# Side-chain preferences of a minibinder against a bacterial antibiotic biosynthesis monooxygenase

## The target surface

The binder covered a patch of a bacterial antibiotic biosynthesis monooxygenase where helices lie beside β-strands. The patch was largely nonpolar, with charged and polar groups around its edge. All structures and changes in binding described here were computed, and none was measured.

Target sequence: MAELSNVAYFTAKPGRSKKLGDELLRLVAPSRKEAGCLRYEIHQSNDVPDVWMVLENWRYASDFKLHMSTDYVRAFMVKVPDLCVEDVEICGYRQRSPQA

Starting binder, a 76-residue minibinder: MSLAEEIVRRVKEGPLTPEEKKSLKFLYVMLKFFAVQGDPESEELVALLREIIKSGRLTKEQVERIRRIQEEALAQ

Co-folded model of the target and the binder:
Amino acid sequence: MAELSNVAYFTAKPGRSKKLGDELLRLVAPSRKEAGCLRYEIHQSNDVPDVWMVLENWRYASDFKLHMSTDYVRAFMVKVPDLCVEDVEICGYRQRSPQA
Amino acid sequence: MSLAEEIVRRVKEGPLTPEEKKSLKFLYVMLKFFAVQGDPESEELVALLREIIKSGRLTKEQVERIRRIQEEALAQ
């Protein structure tokens, strides 16, 4: 069971959706290799293709803190102001079903 | 290093440079990920950074608030 679950919505600036998607996808392999990562998925909205969603589950909140401190995550976050409209929408959740 | 500490190390009181503004936007997104988990210090910092980025300057009062948050976090 994940102690920490997030859903984050990143909305690309006009013309930046493909670049944003490419950058988000680069996070998948290294994130999934972190011992505390139970789920890390990138989805693109069908209705609003500029909107991208990250679904993530972490074993412990401390594992998420380590994830956020990695060079590869911080390198992505540095690009967000240039790639995305302001105000990334982030929602915290409690996982209620067993981990798949 | 706490995100509060990163703020006060990267940004000086007064008008923001473009580099400082970009740094604050980066830290703002980072803090939102912790604020949504209910961390009250991160919630306070998110609100402060939104104000600072919008105004384009960091006041002495805001510096003191950020440093107090950092000190309280270290005391935990």

The target's strands contributed residues including L4, N6, A8, F10 and I90, its helices F64, M68, R74, M77, P81 and D82, and a loop D87 and V88. The binder met this surface mainly through helix 2, with helix 1 approaching target R74. Each variant was made from, and compared with, the best design up to that point, called the reference. All substitutions were in the binder.

## Helix 1 and the body of helix 2

The R10W variant was set against the starting design, and its predicted binding was inferior. Binder R10, in helix 1, had lain near the like charge of target R74, whereas tryptophan formed no persistent contact with the target. Removing a possible repulsion therefore brought no net benefit, and the contacts did not explain the loss.

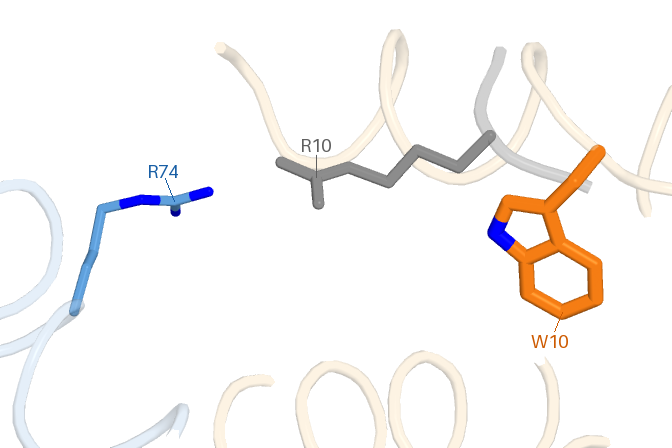
R10W near target R74, with the old side chain in gray, the new one in orange and target residues in blue. Here and below, any dashes link polar atoms that lie close in one sampled model; the text goes by what most predictions agree on, which may be fewer bonds.

F33Q was predicted to bind far more loosely than the reference. Binder F33, in helix 2, had rested among target A8, F10, F64, M68, M77 and I90, bridging the strands and helices. The variant could not be placed reliably on the target. A flexible, polar amide was presumably a poor replacement for an aromatic ring in such nonpolar surroundings.

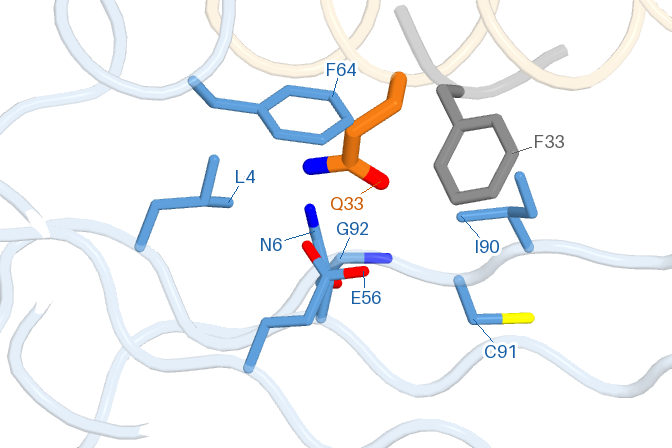
F33Q with target N6, E56, F64 and I90.

After K32E, the computed affinity showed a large loss. Binder K32 had formed a salt bridge with target D87 and a hydrogen bond to the backbone of target V88. No dependable complex was obtained with glutamate, which cannot donate that hydrogen bond and would probably be repelled by the aspartate.

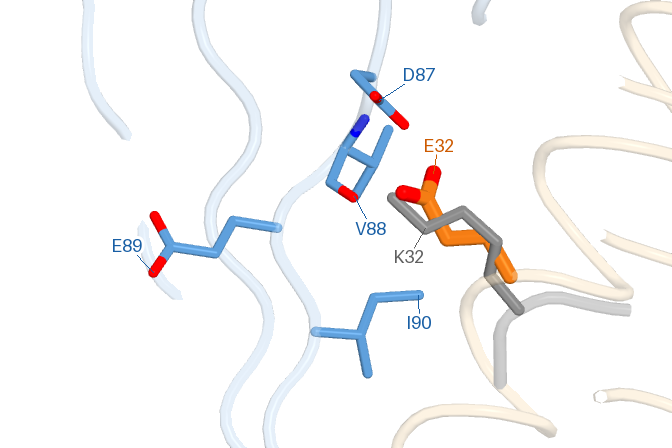
K32E laid onto the earlier design's pose, with target D87, V88, E89 and I90.

Compared with the reference, V36I was far inferior in predicted binding. Binder V36, toward the end of helix 2, had lain against target I90 and G92, and the variant's position on the target was uncertain. Glycine lets a neighbor come close to the strand backbone, so there may have been no room for even one added methylene group.

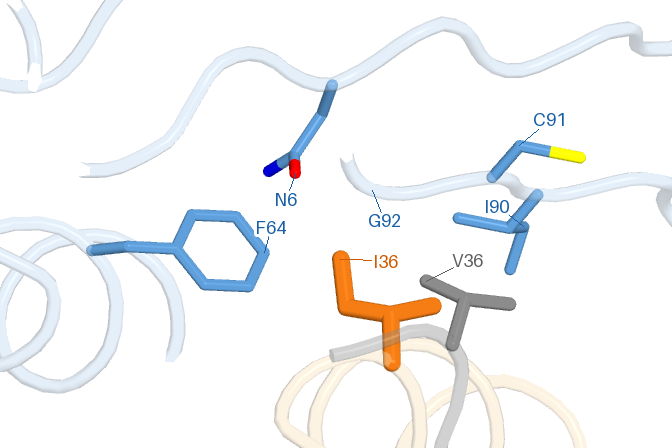
V36I with target F64, I90, C91 and G92.

R10A/F34K was modelled as much looser than the reference. Binder R10 had been near target R74, and binder F34 had covered target F64, K65 and M68. No binding mode could be assigned with confidence. Lysine at position 34 would replace a ring with a positive charge beside target K65, a plausible cause, although the two substitutions were not separated.

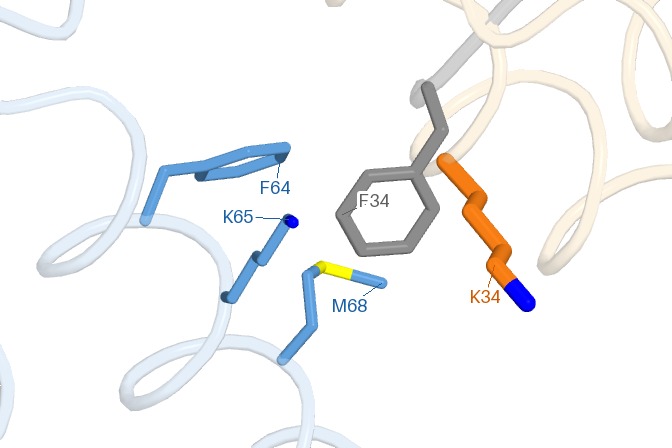
F34K with target F64, K65 and M68.

## The nonpolar face of helix 2

With V29I/R50F, the binder was expected to lose affinity relative to the reference. Binder V29 had contacted target V88, and isoleucine extended that contact to target V80 and P81. Position 50, in helix 3, did not engage the target with either side chain. Elsewhere, binder F33 gained target V88 and binder V36 gained target F64, while binder F34 lost F64. This suggested a small shift of helix 2, but neither substitution could be held responsible alone.

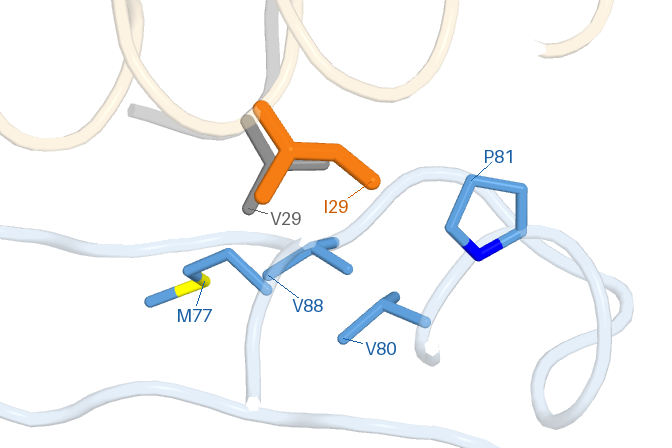
V29I with target M77, V80, P81 and V88.

The F33L variant proved far inferior to the reference in computed binding, and its placement was unreliable. Leucine kept the nonpolar character of binder F33 but is smaller and not flat. Together with F33Q, this suggested that spanning the pocket from target A8 and I90 to F64 and M77 took the size and shape of an aromatic ring.

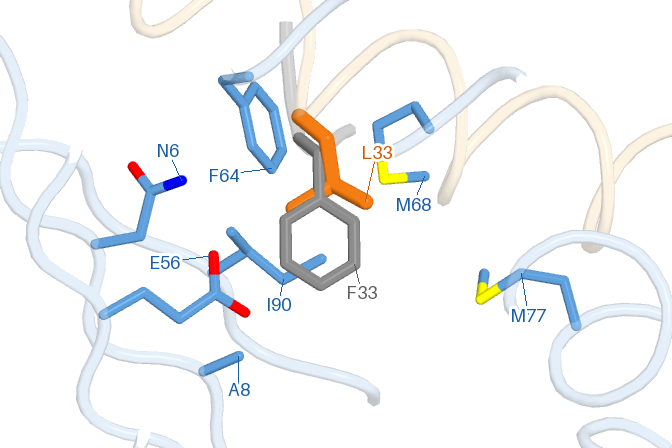
F33L with target A8, F64, M68, M77 and I90.

V29E was predicted to be far looser than the reference. The contact between binder V29 and target V88 had been nonpolar, and the glutamate variant yielded no trustworthy complex. Shielding a carboxylate from water without an opposite charge to pair with is costly, which may account for the result.

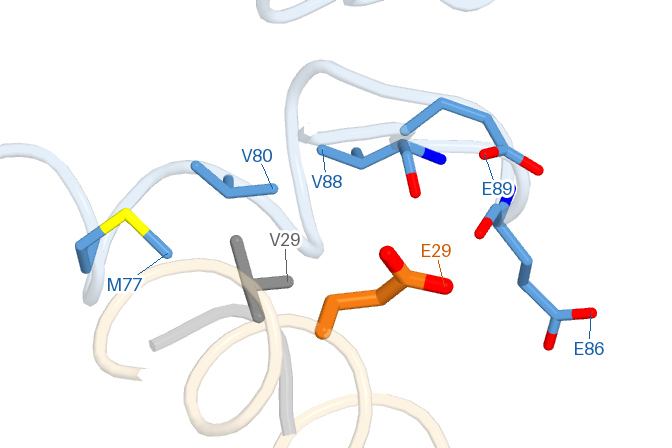
V29E with target M77, V80, E86 and V88.

V36Y brought a large loss in predicted affinity. It put a bulky ring where binder V36 had met target I90 and G92, and the binder could no longer be positioned with confidence. Both an aliphatic and an aromatic enlargement had now fared badly, consistent with limited space over the strand.

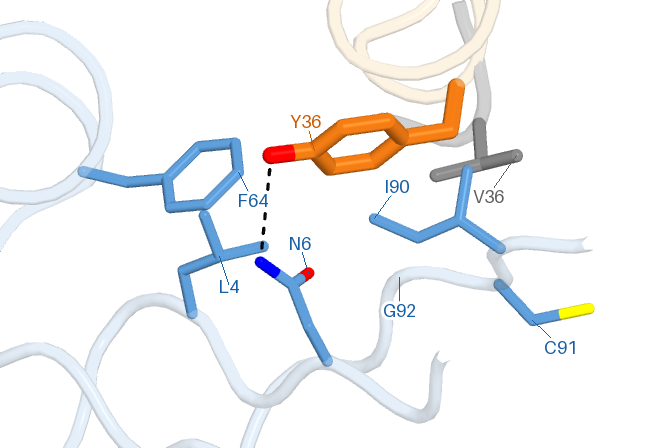
V36Y with target L4, N6, I90 and G92.

## The flanks of helix 2

When K22R/K25V was set against the reference, its predicted binding was far inferior. Near the start of helix 2, binder K22 had formed a salt bridge with target D82, and binder K25 had lain against target P81. The modelled complex was too uncertain to interpret. Arginine retains the charge with a different geometry, while valine is shorter, uncharged and less favorable in a helix, so either could have contributed.

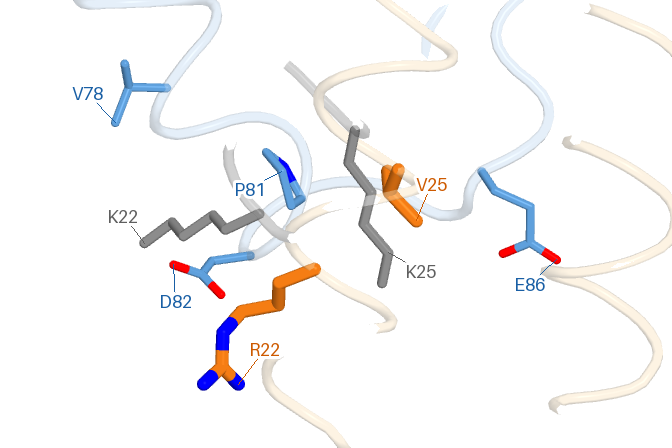
K22R/K25V with target V78, P81, D82 and E86.

M30A/Q37S was likewise computed to bind much more loosely, with no well-defined arrangement on the target. Binder M30 had touched target M68 and M77. Binder Q37 had rested on target L4 and made hydrogen bonds to target N6 and the S5 backbone. Both replacements were shorter and probably fell short of these partners, but their individual effects were not resolved.

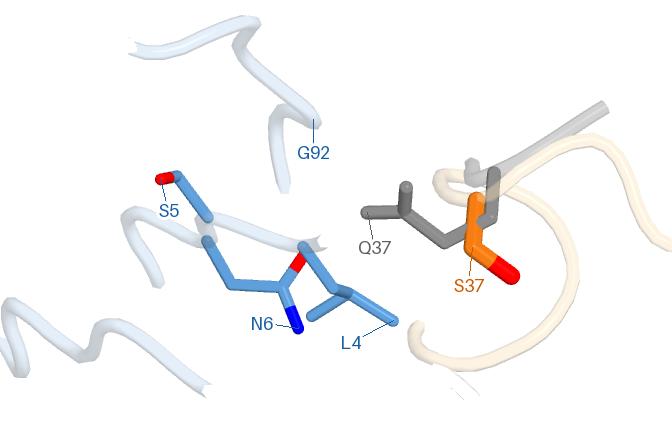
Q37S laid onto the earlier design's pose, with target L4, S5, N6 and G92.

After L27Y, the binder showed a gain in predicted affinity. Binder L27 had made no sustained contact with the target, whereas tyrosine just grazed target R74. The close approach of binder R10 to R74 also disappeared. An aromatic ring can interact favorably with arginine, and some repulsion may have been relieved, although so light a contact was only a partial explanation. L27Y was carried forward into a new reference.

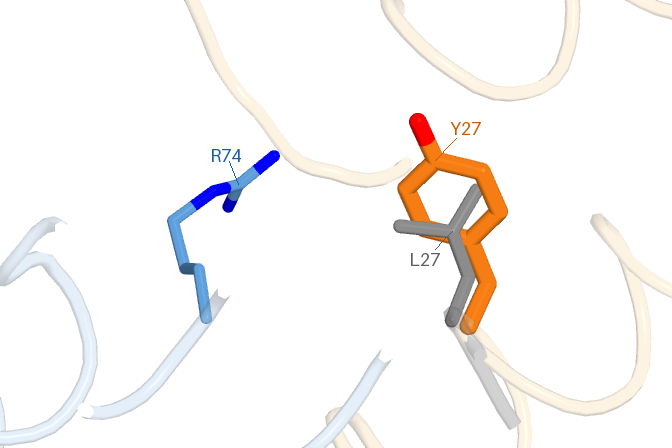
L27Y with target R74.

## The central pocket and its neighbors

The F33Y variant was superior in predicted binding to the L27Y reference. Binder Y33 kept the contacts with target A8, F64, M68, M77 and I90, and exchanged target F10 for N6. Binder Q37 lost its hydrogen bond to N6. Tyrosine preserved the ring that glutamine and leucine had lacked, and its hydroxyl may have suited the polar edge of the pocket, although no hydrogen bond from it was identified. F33Y joined L27Y in the reference.

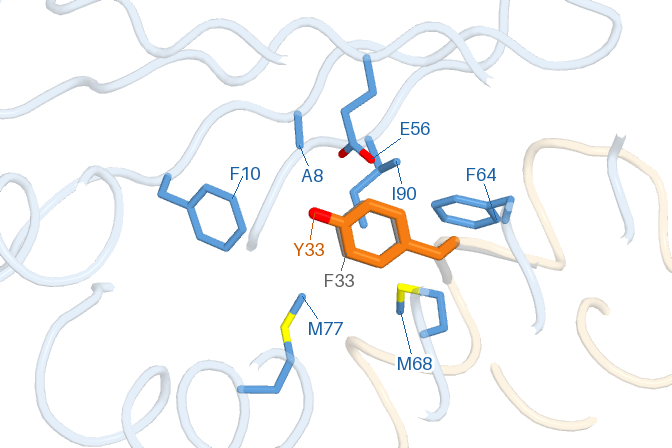
F33Y with target A8, F10, E56, F64, M68, M77 and I90.

V29T was predicted to bind far more loosely than this reference and gave no credible complex. Threonine has nearly the shape of valine but swaps a methyl group for a hydroxyl. As with V29E, the likely problem was a polar group where binder V29 had met the nonpolar target V88.

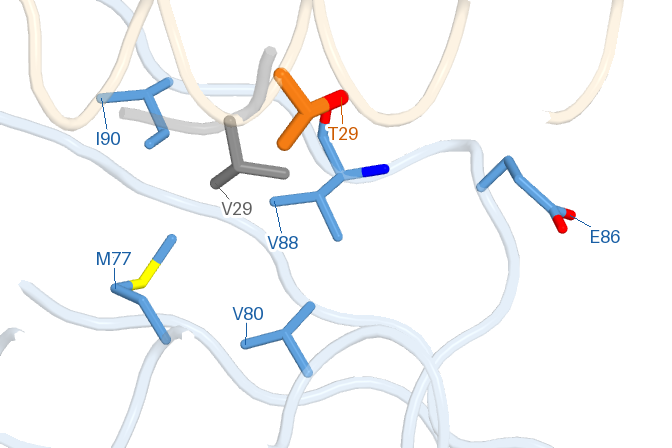
V29T with target M77, V80, V88 and I90.

With K25E/Y33F, computed affinity fell below that of the reference. Binder K25 had by then acquired a salt bridge with target E86; glutamate lost it while still touching target P81. The restored binder F33 stayed in the pocket but no longer reached target N6, and binder Q37 lost its hydrogen bond to the target S5 backbone. The outcome agreed with the earlier preference for tyrosine, though the charge reversal could also have contributed.

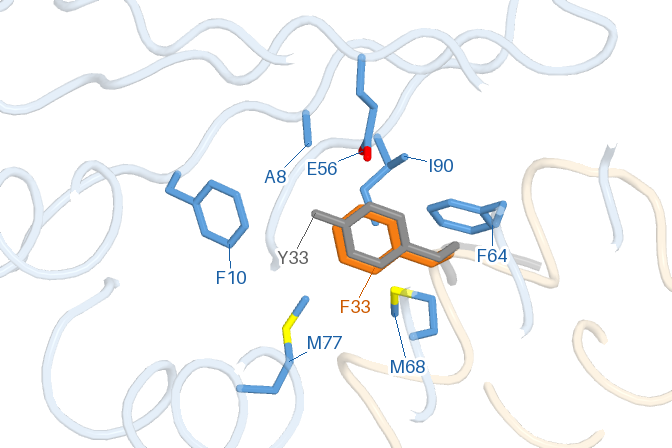
Y33F with target A8, F64, M68, M77 and I90.

Set against the reference, F26V/P40E had superior predicted binding. Binder F26 had contacted target R74, M77 and V78. Valine kept M77 and V78 and met target P81 instead of R74, which binder M30 now reached. Position 40, in helix 3, had no lasting target contact before or after. The smaller valine may have let helix 2 settle more favorably, or replacing proline may have benefited helix 3; neither was tested alone. Both substitutions were added to the reference.

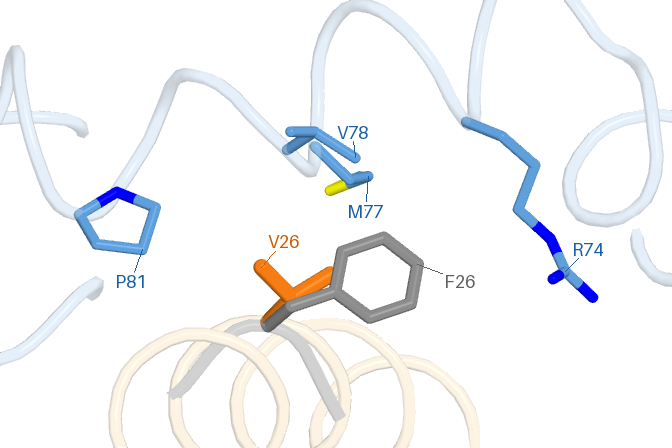
F26V with target R74, M77, V78 and P81.

## The rim of the interface

K32F was modelled as far looser than the updated reference. Phenylalanine touched target I90 but gave up the salt bridge with target D87 and the hydrogen bond to the V88 backbone. Binder V36 lost target C91 and G92, and binder Q37 lost its bond to the target S5 backbone. A new contact between binder V29 and target M77 and a hydrogen bond from binder Y33 to target E56 did not compensate. Together with K32E, this pointed to a need for a positively charged hydrogen-bond donor at position 32.

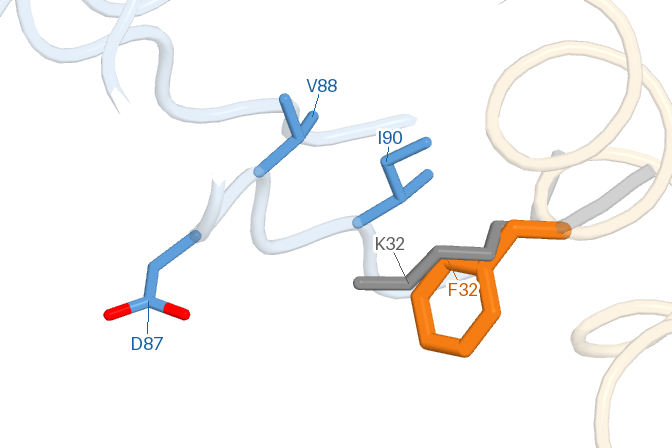
K32F with target D87, V88 and I90.

After L24I, predicted affinity was about equal to that of the reference, which was left unchanged. Neither side chain at this helix 2 position engaged the target consistently, so little effect from exchanging two nonpolar isomers was unsurprising.

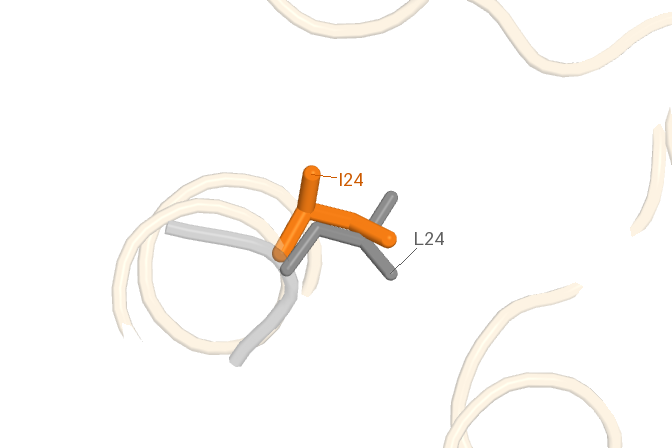
L24I, with no target residue close enough to be drawn.

The Q37L variant was inferior to the reference in computed binding. Binder Q37 had touched target L4 and hydrogen-bonded to the S5 backbone, whereas leucine lay against target A61, F64 and K65. Binder V29 gained target M77, binder Y33 traded target N6 for F10, and binder F34 lost target F64. The new nonpolar contacts apparently did not make up for losing the polar link to the strand.

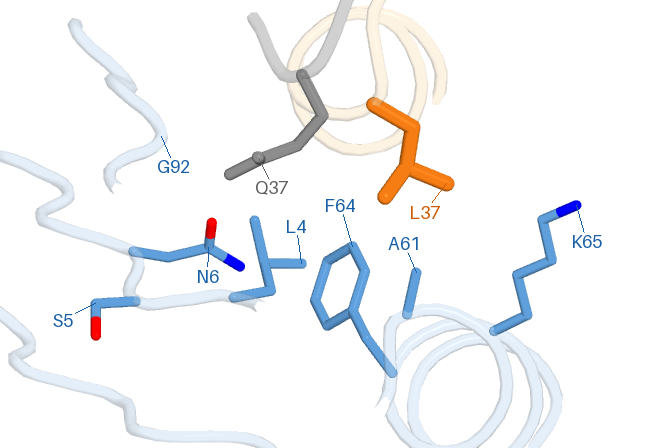
Q37L with target L4, S5, A61, F64 and K65.

## The assembled interface

The best design overall carried F26V/L27Y/F33Y/P40E. It was predicted to bind far better than the starting design, and its interface was modelled with confidence.

Final binder: MSLAEEIVRRVKEGPLTPEEKKSLKVYYVMLKYFAVQGDEESEELVALLREIIKSGRLTKEQVERIRRIQEEALAQ

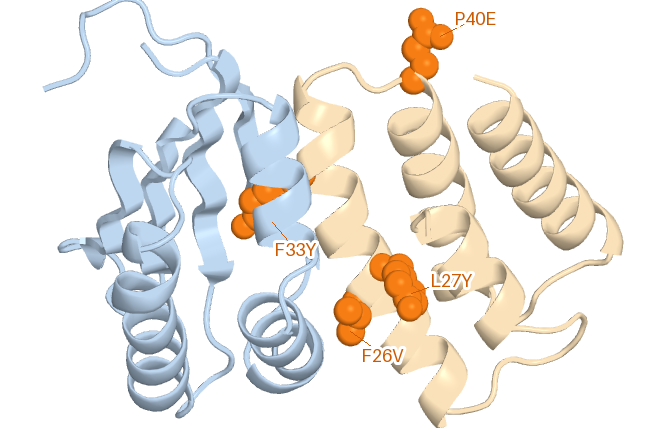
The whole final complex, with the target in pale blue, the binder in pale orange and the side chains that differ from the start as orange spheres.

## What the target wants from a binder

The predictions favored an aromatic ring at binder position 33, preferably tyrosine, among target N6, A8, F64, M68, M77 and I90. They favored small nonpolar side chains on either side, with valine at 29 against target V88 and at 36 against target I90, C91 and G92. Binder M30 and F34 covered the target's helices, but were replaced only in double variants, so their individual importance remained uncertain.

At the rim, the predictions favored lysine at binder position 32 for target D87 and the V88 backbone, and glutamine at 37 for the target S5 backbone. Tyrosine was preferred to leucine at 27, while V26 and E40 were supported only as a pair. The best design also retained binder K22 and K25 near target P81 and D82, the salt bridge from binder E6 to target R74, and the hydrogen bond from binder Y28 to target D87; E6 and Y28 were never varied.

The predictions argued against losing the ring at binder position 33, introducing polarity at 29, adding bulk at 36, and removing or reversing the charge at 32. New nonpolar contacts were not favored where they came at the cost of hydrogen bonds to the target's backbone.